User: The target is a eukaryotic MIP18 family-like domain-containing protein.

Target sequence: MTLQNENPTVYETSTSTRVPRAHEEDESMPDAFDAEEIFDLIRNINDPEHPLTLEQLNVTQLRLISVDDDQSSITVRFTPTIPHCSMATLIGLCIRVRLLRSLPPRFKVTVMVTEGTHNSEAAVNKQLNDKERVAAALENNALSSVVNQCLSSAVVV

Starting binder sequence: DPNLQAIIEGFRELRRRGIRPDDGEIAWDLLVAFSAVLSRHQNGEITAEQVREFRRALIERAAQ

The two are predicted to dock like this:
């Protein structure tokens, strides 16, 4: 029953993890979005149940992000900390909302659980990518507030 | 945020009862249903007592 580490002080304490935005000054480059930029948008989303970010829990990882700018297509996989995580749909919803608010409307965003890491992978993926159900759910003010709270600690760079 | 805490407590109660709301459609439906009850309370449509009653009913229904 020790599925979570009891010592969360693995935080980077700021001395060297500041995001050096040196490459952001070249706005004339034709492709503004790559996997690193997508990761920066989602890495600081808070987990709903722990006082930790998705990056700190290894739920989001750079290697789980695929960007095809020519097709205007982004696929983000995320890995729940346990196979029966009941918050997987909320986590995926937060990722989706963050990206849809931050990216040009031309992008198609697909959010999926990492293959083999959740007991209900197919159902979770179906729900997260059903745009009509997502839009209808977000008309719910309390749900939108919950999503906004998980996103509110994310650093906007 | 009291809404986030109320939702988390609802899912924790399901886990304590041995109910696995990890089916994506079931988990989605419960997230939406808990949130809808909380929104009605925020809008003054139902009382705090009714929130507790509706949430209890949702949890019991999921236990079936």
């Amino acid at each position: 029953m020790t599925l979570q580490n009891e010592n969360p002080t693995v935080y980077e304490t700021s001395t060297s993890t500041r995001v050096p935005r040196a490459h952001e000054e070249d706005e004339s480059m034709p492709d503004a979005f790559d996997a690193e930029e997508i990761f920066d948008l989602i890495r600081n989303i808070n987990d709903p149940e722990h006082p930790l970010t998705l990056e700190q829990l290894n739920v989001t990882q750079l290697r789980l992000i695929s960007v095809d700018d020519d097709q205007s297509s982004i696929t983000v996989r995320f890995t729940p900390t346990i196979p029966h995580c009941s918050m997987a749909t909320l986590i995926g919803l937060c990722i989706r909302v963050r990206l849809l608010r931050s990216l040009p409307p031309r992008f198609k965003v697909t959010v999926m659980v990492t293959e083999g890491t959740h007991n209900s992978e197919a159902a979770v993926n179906k729900q997260l990518n059903d745009k009509e159900r997502v839009a209808a759910a977000l008309e719910n003010n309390a749900l939108s507030s919950v999503v906004n709270q998980c996103l509110s600690s994310a650093v906007v760079v | 945020d009291p809404n986030l805490q109320a939702i988390i407590e609802g899912f924790r109660e399901l886990r304590r009862r041995g109910i696995r709301p990890d089916d994506g459609e079931i988990a989605w439906d419960l997230l939406v249903a808990f949130s809808a009850v909380l929104s009605r309370h925020q809008n003054g449509e139902i009382t705090a007592e009714q929130v507790r009653e509706f949430r209890r009913a949702l949890i019991e229904r999921a236990a079936q």

Reply: Every structure and every effect on binding discussed here is computed rather than measured.

User: What happens with W to Y at position 28 of the binder?

Reply: Predicted affinity is lower, so the starting design remains the parent, the best design so far. W28, in the binder's second helix, rests against target T89, Q127, V134 and A137. With tyrosine, the binder cannot be placed reliably, so its new contacts are unknown. One possibility is that a hydroxyl group is poorly suited to this partly nonpolar patch.

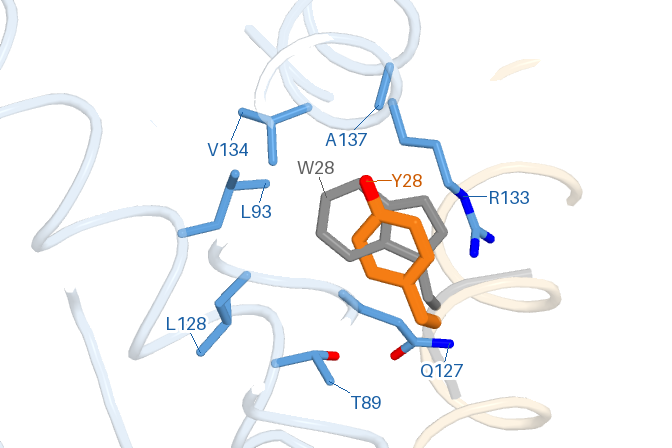
W to Y at position 28, with the old side chain gray, the new one orange and target residues blue, including T89, Q127, V134 and A137. In every panel, a dashed line is a polar contact in that particular model; the text goes by what most predictions agree on, which may be fewer bonds.

User: How about N to Y at position 3 together with A to S at position 36?

Reply: The pair ranks about level with the parent and is not kept. In the first helix, binder N3 grazes target A142, S145 and V146, whereas Y3 settles against A142. In the second helix, S36 turns a faint contact with target N140 into a hydrogen bond. Binder D29 also gains a salt bridge to target R133, but binder R15 loses its hydrogen bond to target S86, so gains and losses may cancel.

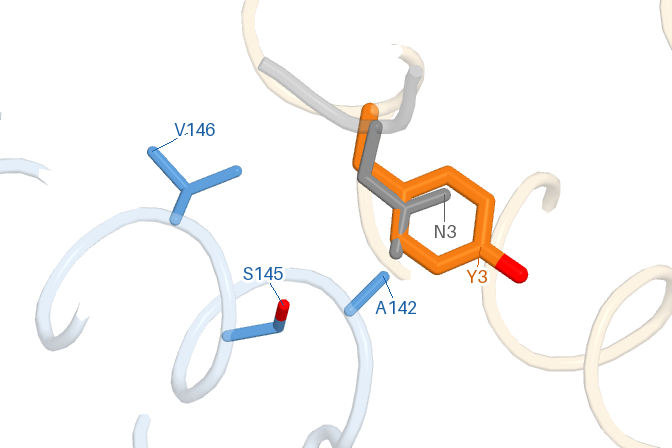
N to Y at position 3, beside target A142, S145 and V146.

User: And S to D at position 39, with F to E at position 54?

Reply: This variant is expected to enhance affinity and becomes the parent. S39, in the binder's second helix, hydrogen bonds to target N140 and the backbone of A142. D39 lies against N140, N141 and A142 and bonds to the backbone of the latter two, plausibly because a carboxylate readily accepts hydrogen bonds from backbone amides. Elsewhere, binder D29 pairs with target R133, and binder V32 meets target A137.

Position 54, in the third helix, has no lasting target contact with either residue. The contacts point toward D39, but the changes come together, so neither can be credited alone.

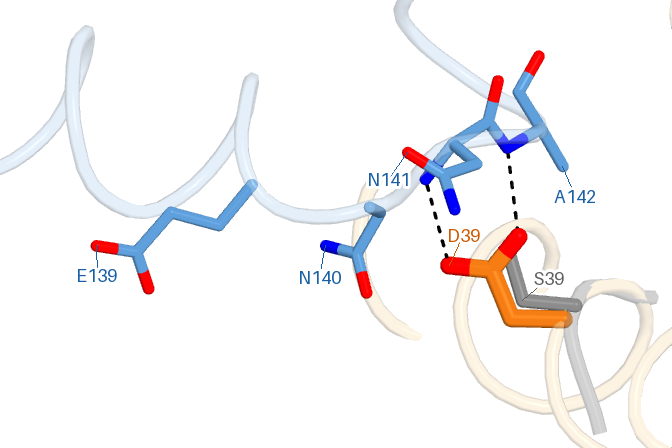
S to D at position 39, with target E139, N140, N141 and A142.

User: What does L to Y at position 31 do?

Reply: Predicted affinity is far lower, and leucine stays. From the second helix, binder L31 nestles against target L90 and L143, a hydrophobic match. The variant yields no trustworthy bound arrangement. A reasonable inference is that tyrosine is too bulky or too polar for the space beside those leucines.

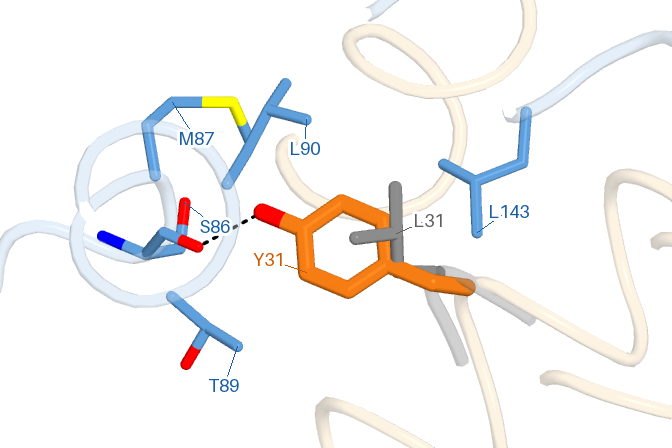
L to Y at position 31, among target residues including M87, L90 and L143.

User: What about D to N at position 23?

Reply: The ranking is essentially unchanged, and so is the parent. This binder loop residue only brushes target S120 and A123 as aspartate, and S120 as asparagine. The contact between binder I8 and target E49 also drops out. The negative charge at position 23 seems to matter little.

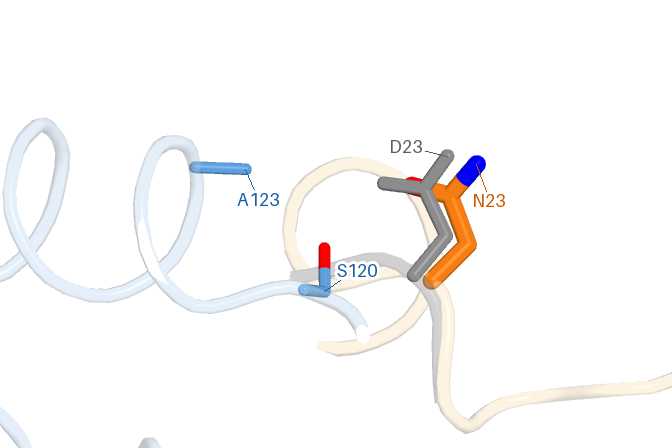
D to N at position 23, near target S120 and A123.

User: How does I to H at position 8 fare alongside D to T at position 22?

Reply: The combination is computed to be unfavorable and is set aside. In the parent, I8 of the first helix leans on target E49, while loop residue D22 contacts target H84 and hydrogen bonds to N119. The variant's placement is too uncertain to show what replaces these interactions. Either change, or both, could be responsible.

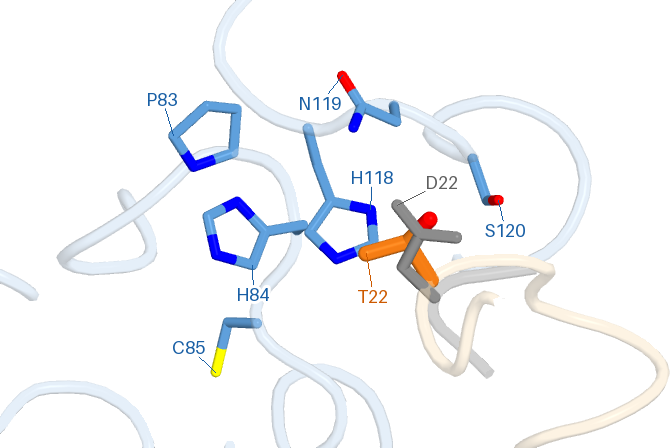
D to T at position 22, with target residues including H84, N119 and S120.

User: And I to G at position 8 on its own?

Reply: It ranks lower, so I8 is retained. Glycine gives up the packing against target E49 and only skims M87, and binder F11 loses its own contact with target M87. Removing the side chain probably leaves this part of the interface loosely filled, and glycine's flexibility may also weaken the helix.

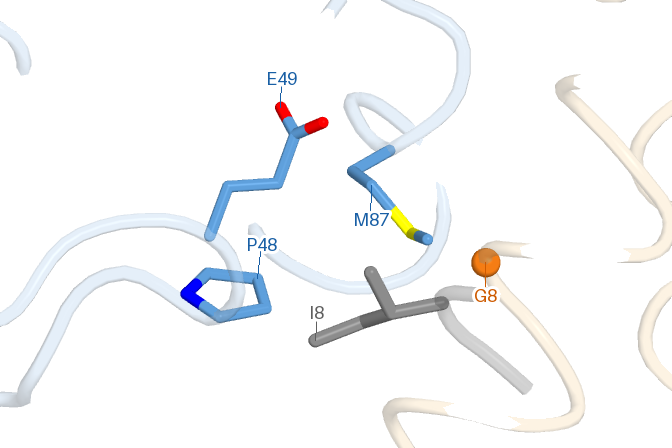
I to G at position 8, near target P48, E49 and M87.

User: What comes of L to A at position 14?

Reply: Predicted affinity is higher, and A14 joins D39 and E54 in the parent. Neither leucine nor alanine at this first-helix position touches the target consistently, so the contacts do not explain the gain. A smaller side chain might let the binder's helices settle differently, but that is conjecture.

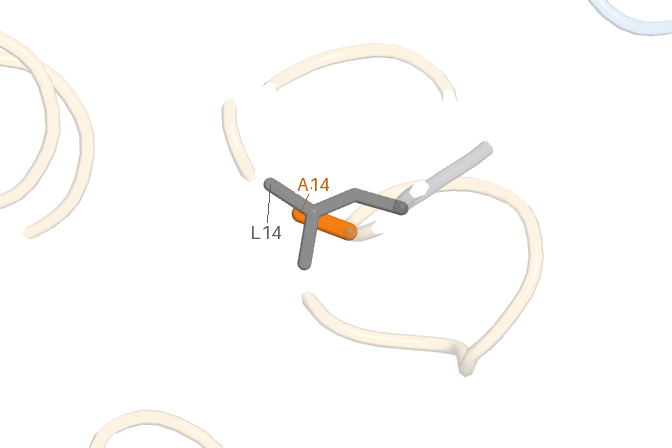
L to A at position 14, with no target residue close enough to be drawn.

User: What about I to A at position 19?

Reply: This change is expected to enhance affinity greatly, and it is carried forward. Position 19 lies in the loop between the first two helices and makes no sustained target contact before or after. The differences appear at a distance: binder S35 gains a backbone hydrogen bond with target N140, and binder D39 also gains a hydrogen bond to N140, while binder V32 leaves target A137. This suggests an indirect effect, perhaps a shift in how the second helix is presented.

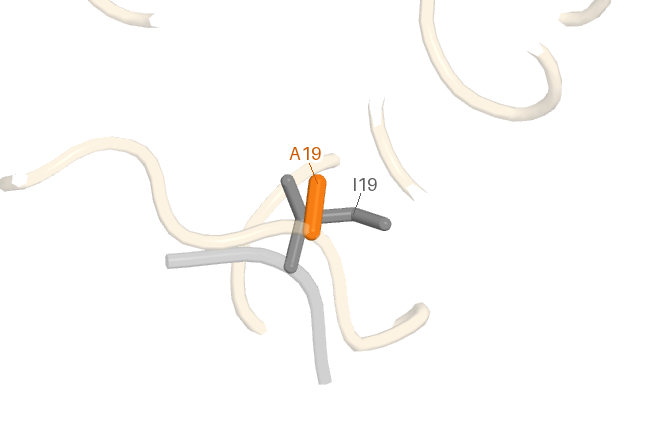
I to A at position 19, with no target residue near enough to show.

User: How does A to V at position 27 turn out?

Reply: It is computed to be strongly unfavorable, so alanine stays. Both residues, in the second helix, make only glancing contact with target S86 and T89, but their surroundings rearrange. Binder P21 trades packing against target S86 for a backbone hydrogen bond, and binder D22 gains hydrogen bonds with target N119 and S120. Meanwhile, binder L31 loses target L90, and binder S35 loses its bond with target N140. The branched valine may push the helix out of position, at a cost the new loop bonds do not repay.

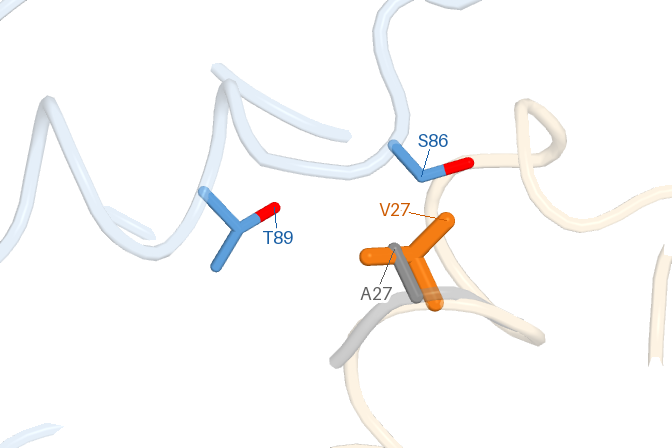
A to V at position 27, next to target S86 and T89.

User: And E to I at position 25?

Reply: Predicted affinity is about the same, and the parent keeps E25. Either side chain at this second-helix position scarcely reaches target A123 and Q127. A hydrophobic residue presumably offers little where it is too peripheral to be buried.

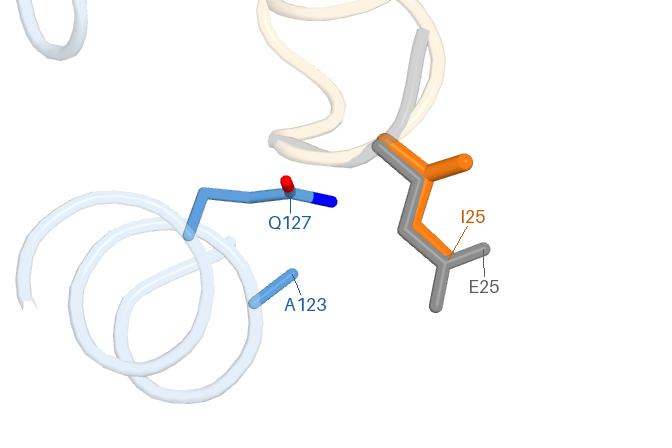
E to I at position 25, near target A123 and Q127.

User: What is the effect of D to M at position 1?

Reply: The change is computed to be neutral and is not adopted. At the binder's tip, D1 hydrogen bonds to target S145 and has a backbone hydrogen bond with Q149, whereas methionine makes no persistent contact. Binder N3 picks up a bond to target S145, which may compensate, although binder L31 also loses contact with target L90.

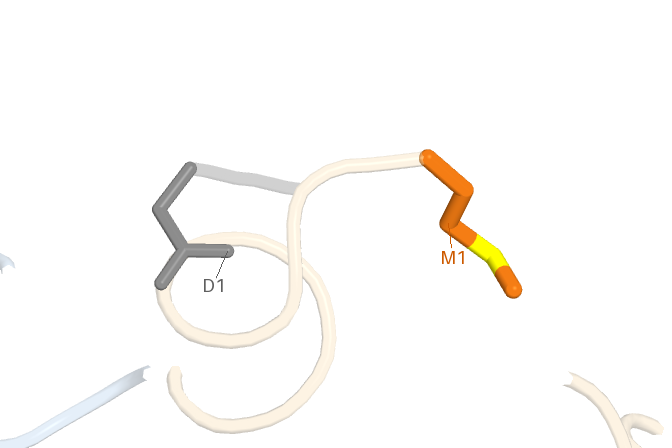
D to M at position 1, with the old binder laid onto the new pose and no target residue close enough to draw.

User: How about R to Y at position 12?

Reply: It ranks roughly even with the parent, which keeps R12. That first-helix arginine lies against target L3, while tyrosine instead hydrogen bonds to target E49. Binder I8 gains contact with target P48, but binder D39 loses its packing against target N141 and its bonds to N140 and the A142 backbone. A gain on one side of the interface may be offset on the other.

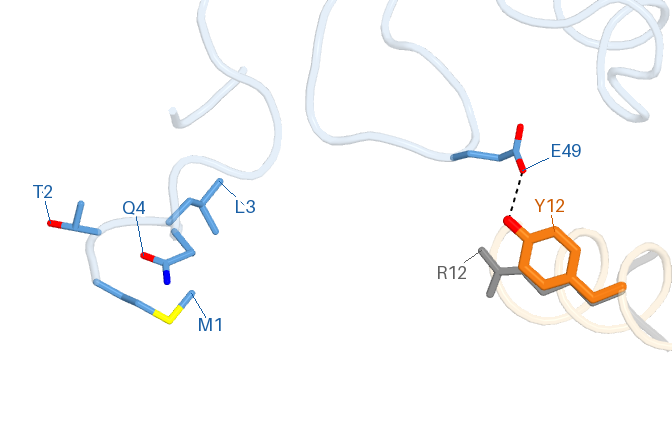
R to Y at position 12, with target residues including L3, Q4 and E49.

User: What happens with W to F at position 28?

Reply: No appreciable shift in affinity is expected, and W28 stays. Phenylalanine preserves the contacts with target Q127, R133, V134 and A137 and adds T89, while binder V32 regains target A137. A smaller aromatic ring therefore seems sufficient. This points to the hydroxyl as tyrosine's drawback here, though that variant has a different parent.

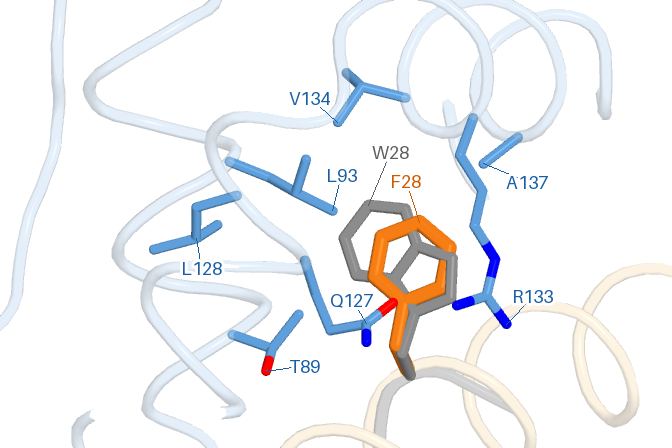
W to F at position 28, among target residues including T89, Q127, R133, V134 and A137.

User: And R to Y at position 12 combined with G to Y at position 24?

Reply: This variant ranks far lower and is dropped. In the parent, R12 touches target L3, and G24, at the start of the second helix, makes a backbone hydrogen bond with target S120. No dependable complex emerges for the variant. Since Y12 alone is neutral in the same parent, Y24 is the likely cause, alone or in combination with it. A large ring may block the close approach that glycine allows.

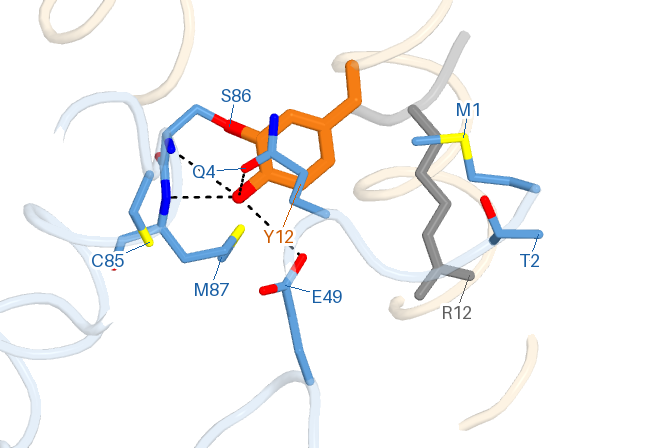
R to Y at position 12 in the paired variant, with target residues including Q4, E49, S86 and M87.

User: What does F to M at position 11 do?

Reply: Predicted affinity hardly moves, so the parent stands. In the first helix, F11 covers target S86 and M87, while methionine holds only M87. Binder W28, V32 and L38 gain packing against target T89, A137 and A142, respectively, but binder S35 and D39 lose hydrogen bonds with target N140. The added packing may balance the lost polar contacts.

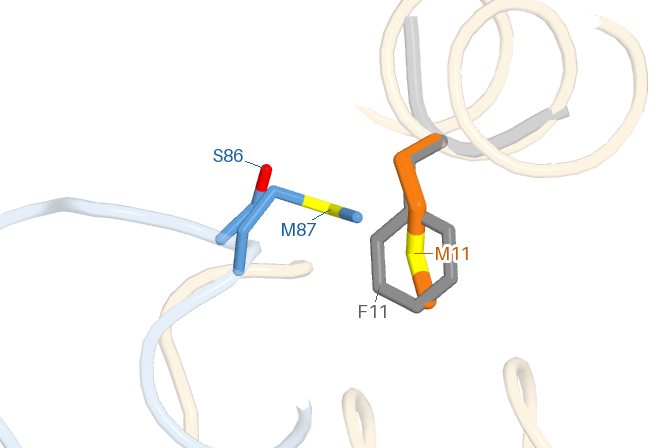
F to M at position 11, beside target S86 and M87.

User: Which design is best overall, and what does this target want from a binder?

Reply: The best design carries L to A at position 14, I to A at position 19, S to D at position 39 and F to E at position 54. Its predicted affinity is far higher than that of the start, and its interface is modelled with confidence.

Its sequence is: DPNLQAIIEGFREARRRGARPDDGEIAWDLLVAFSAVLDRHQNGEITAEQVREERRALIERAAQ

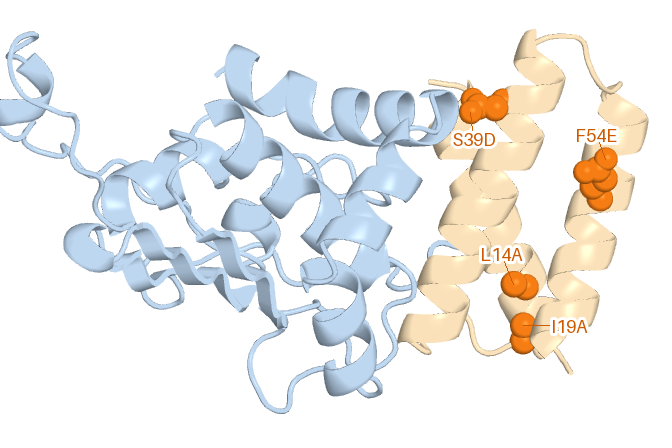
The whole final complex, with the target pale blue, the binder pale orange and side chains that differ from the start as orange spheres.

The predictions favor a second helix with a closely fitted hydrophobic face: leucine at position 31 against target L90 and L143, and tryptophan or phenylalanine at 28 against target Q127, R133, V134 and A137. Further along, binder S35 and D39 supply hydrogen bonds to the target stretch from N140 to A142, although aspartate's benefit is seen only together with E54.

On the first helix, they favor a packing side chain such as isoleucine at position 8 against target E49, and phenylalanine or methionine at 11 against target M87. Alanine is preferred at binder positions 14 and 19, which shows that residues outside the interface can matter. The changes at binder positions 1, 23 and 25, and at 12 alone, make little difference.

The predictions also favor keeping binder G24 and A27 small, near target S120, S86 and T89. They argue against bulk at those positions, against tyrosine at 28 or 31, and against glycine at 8.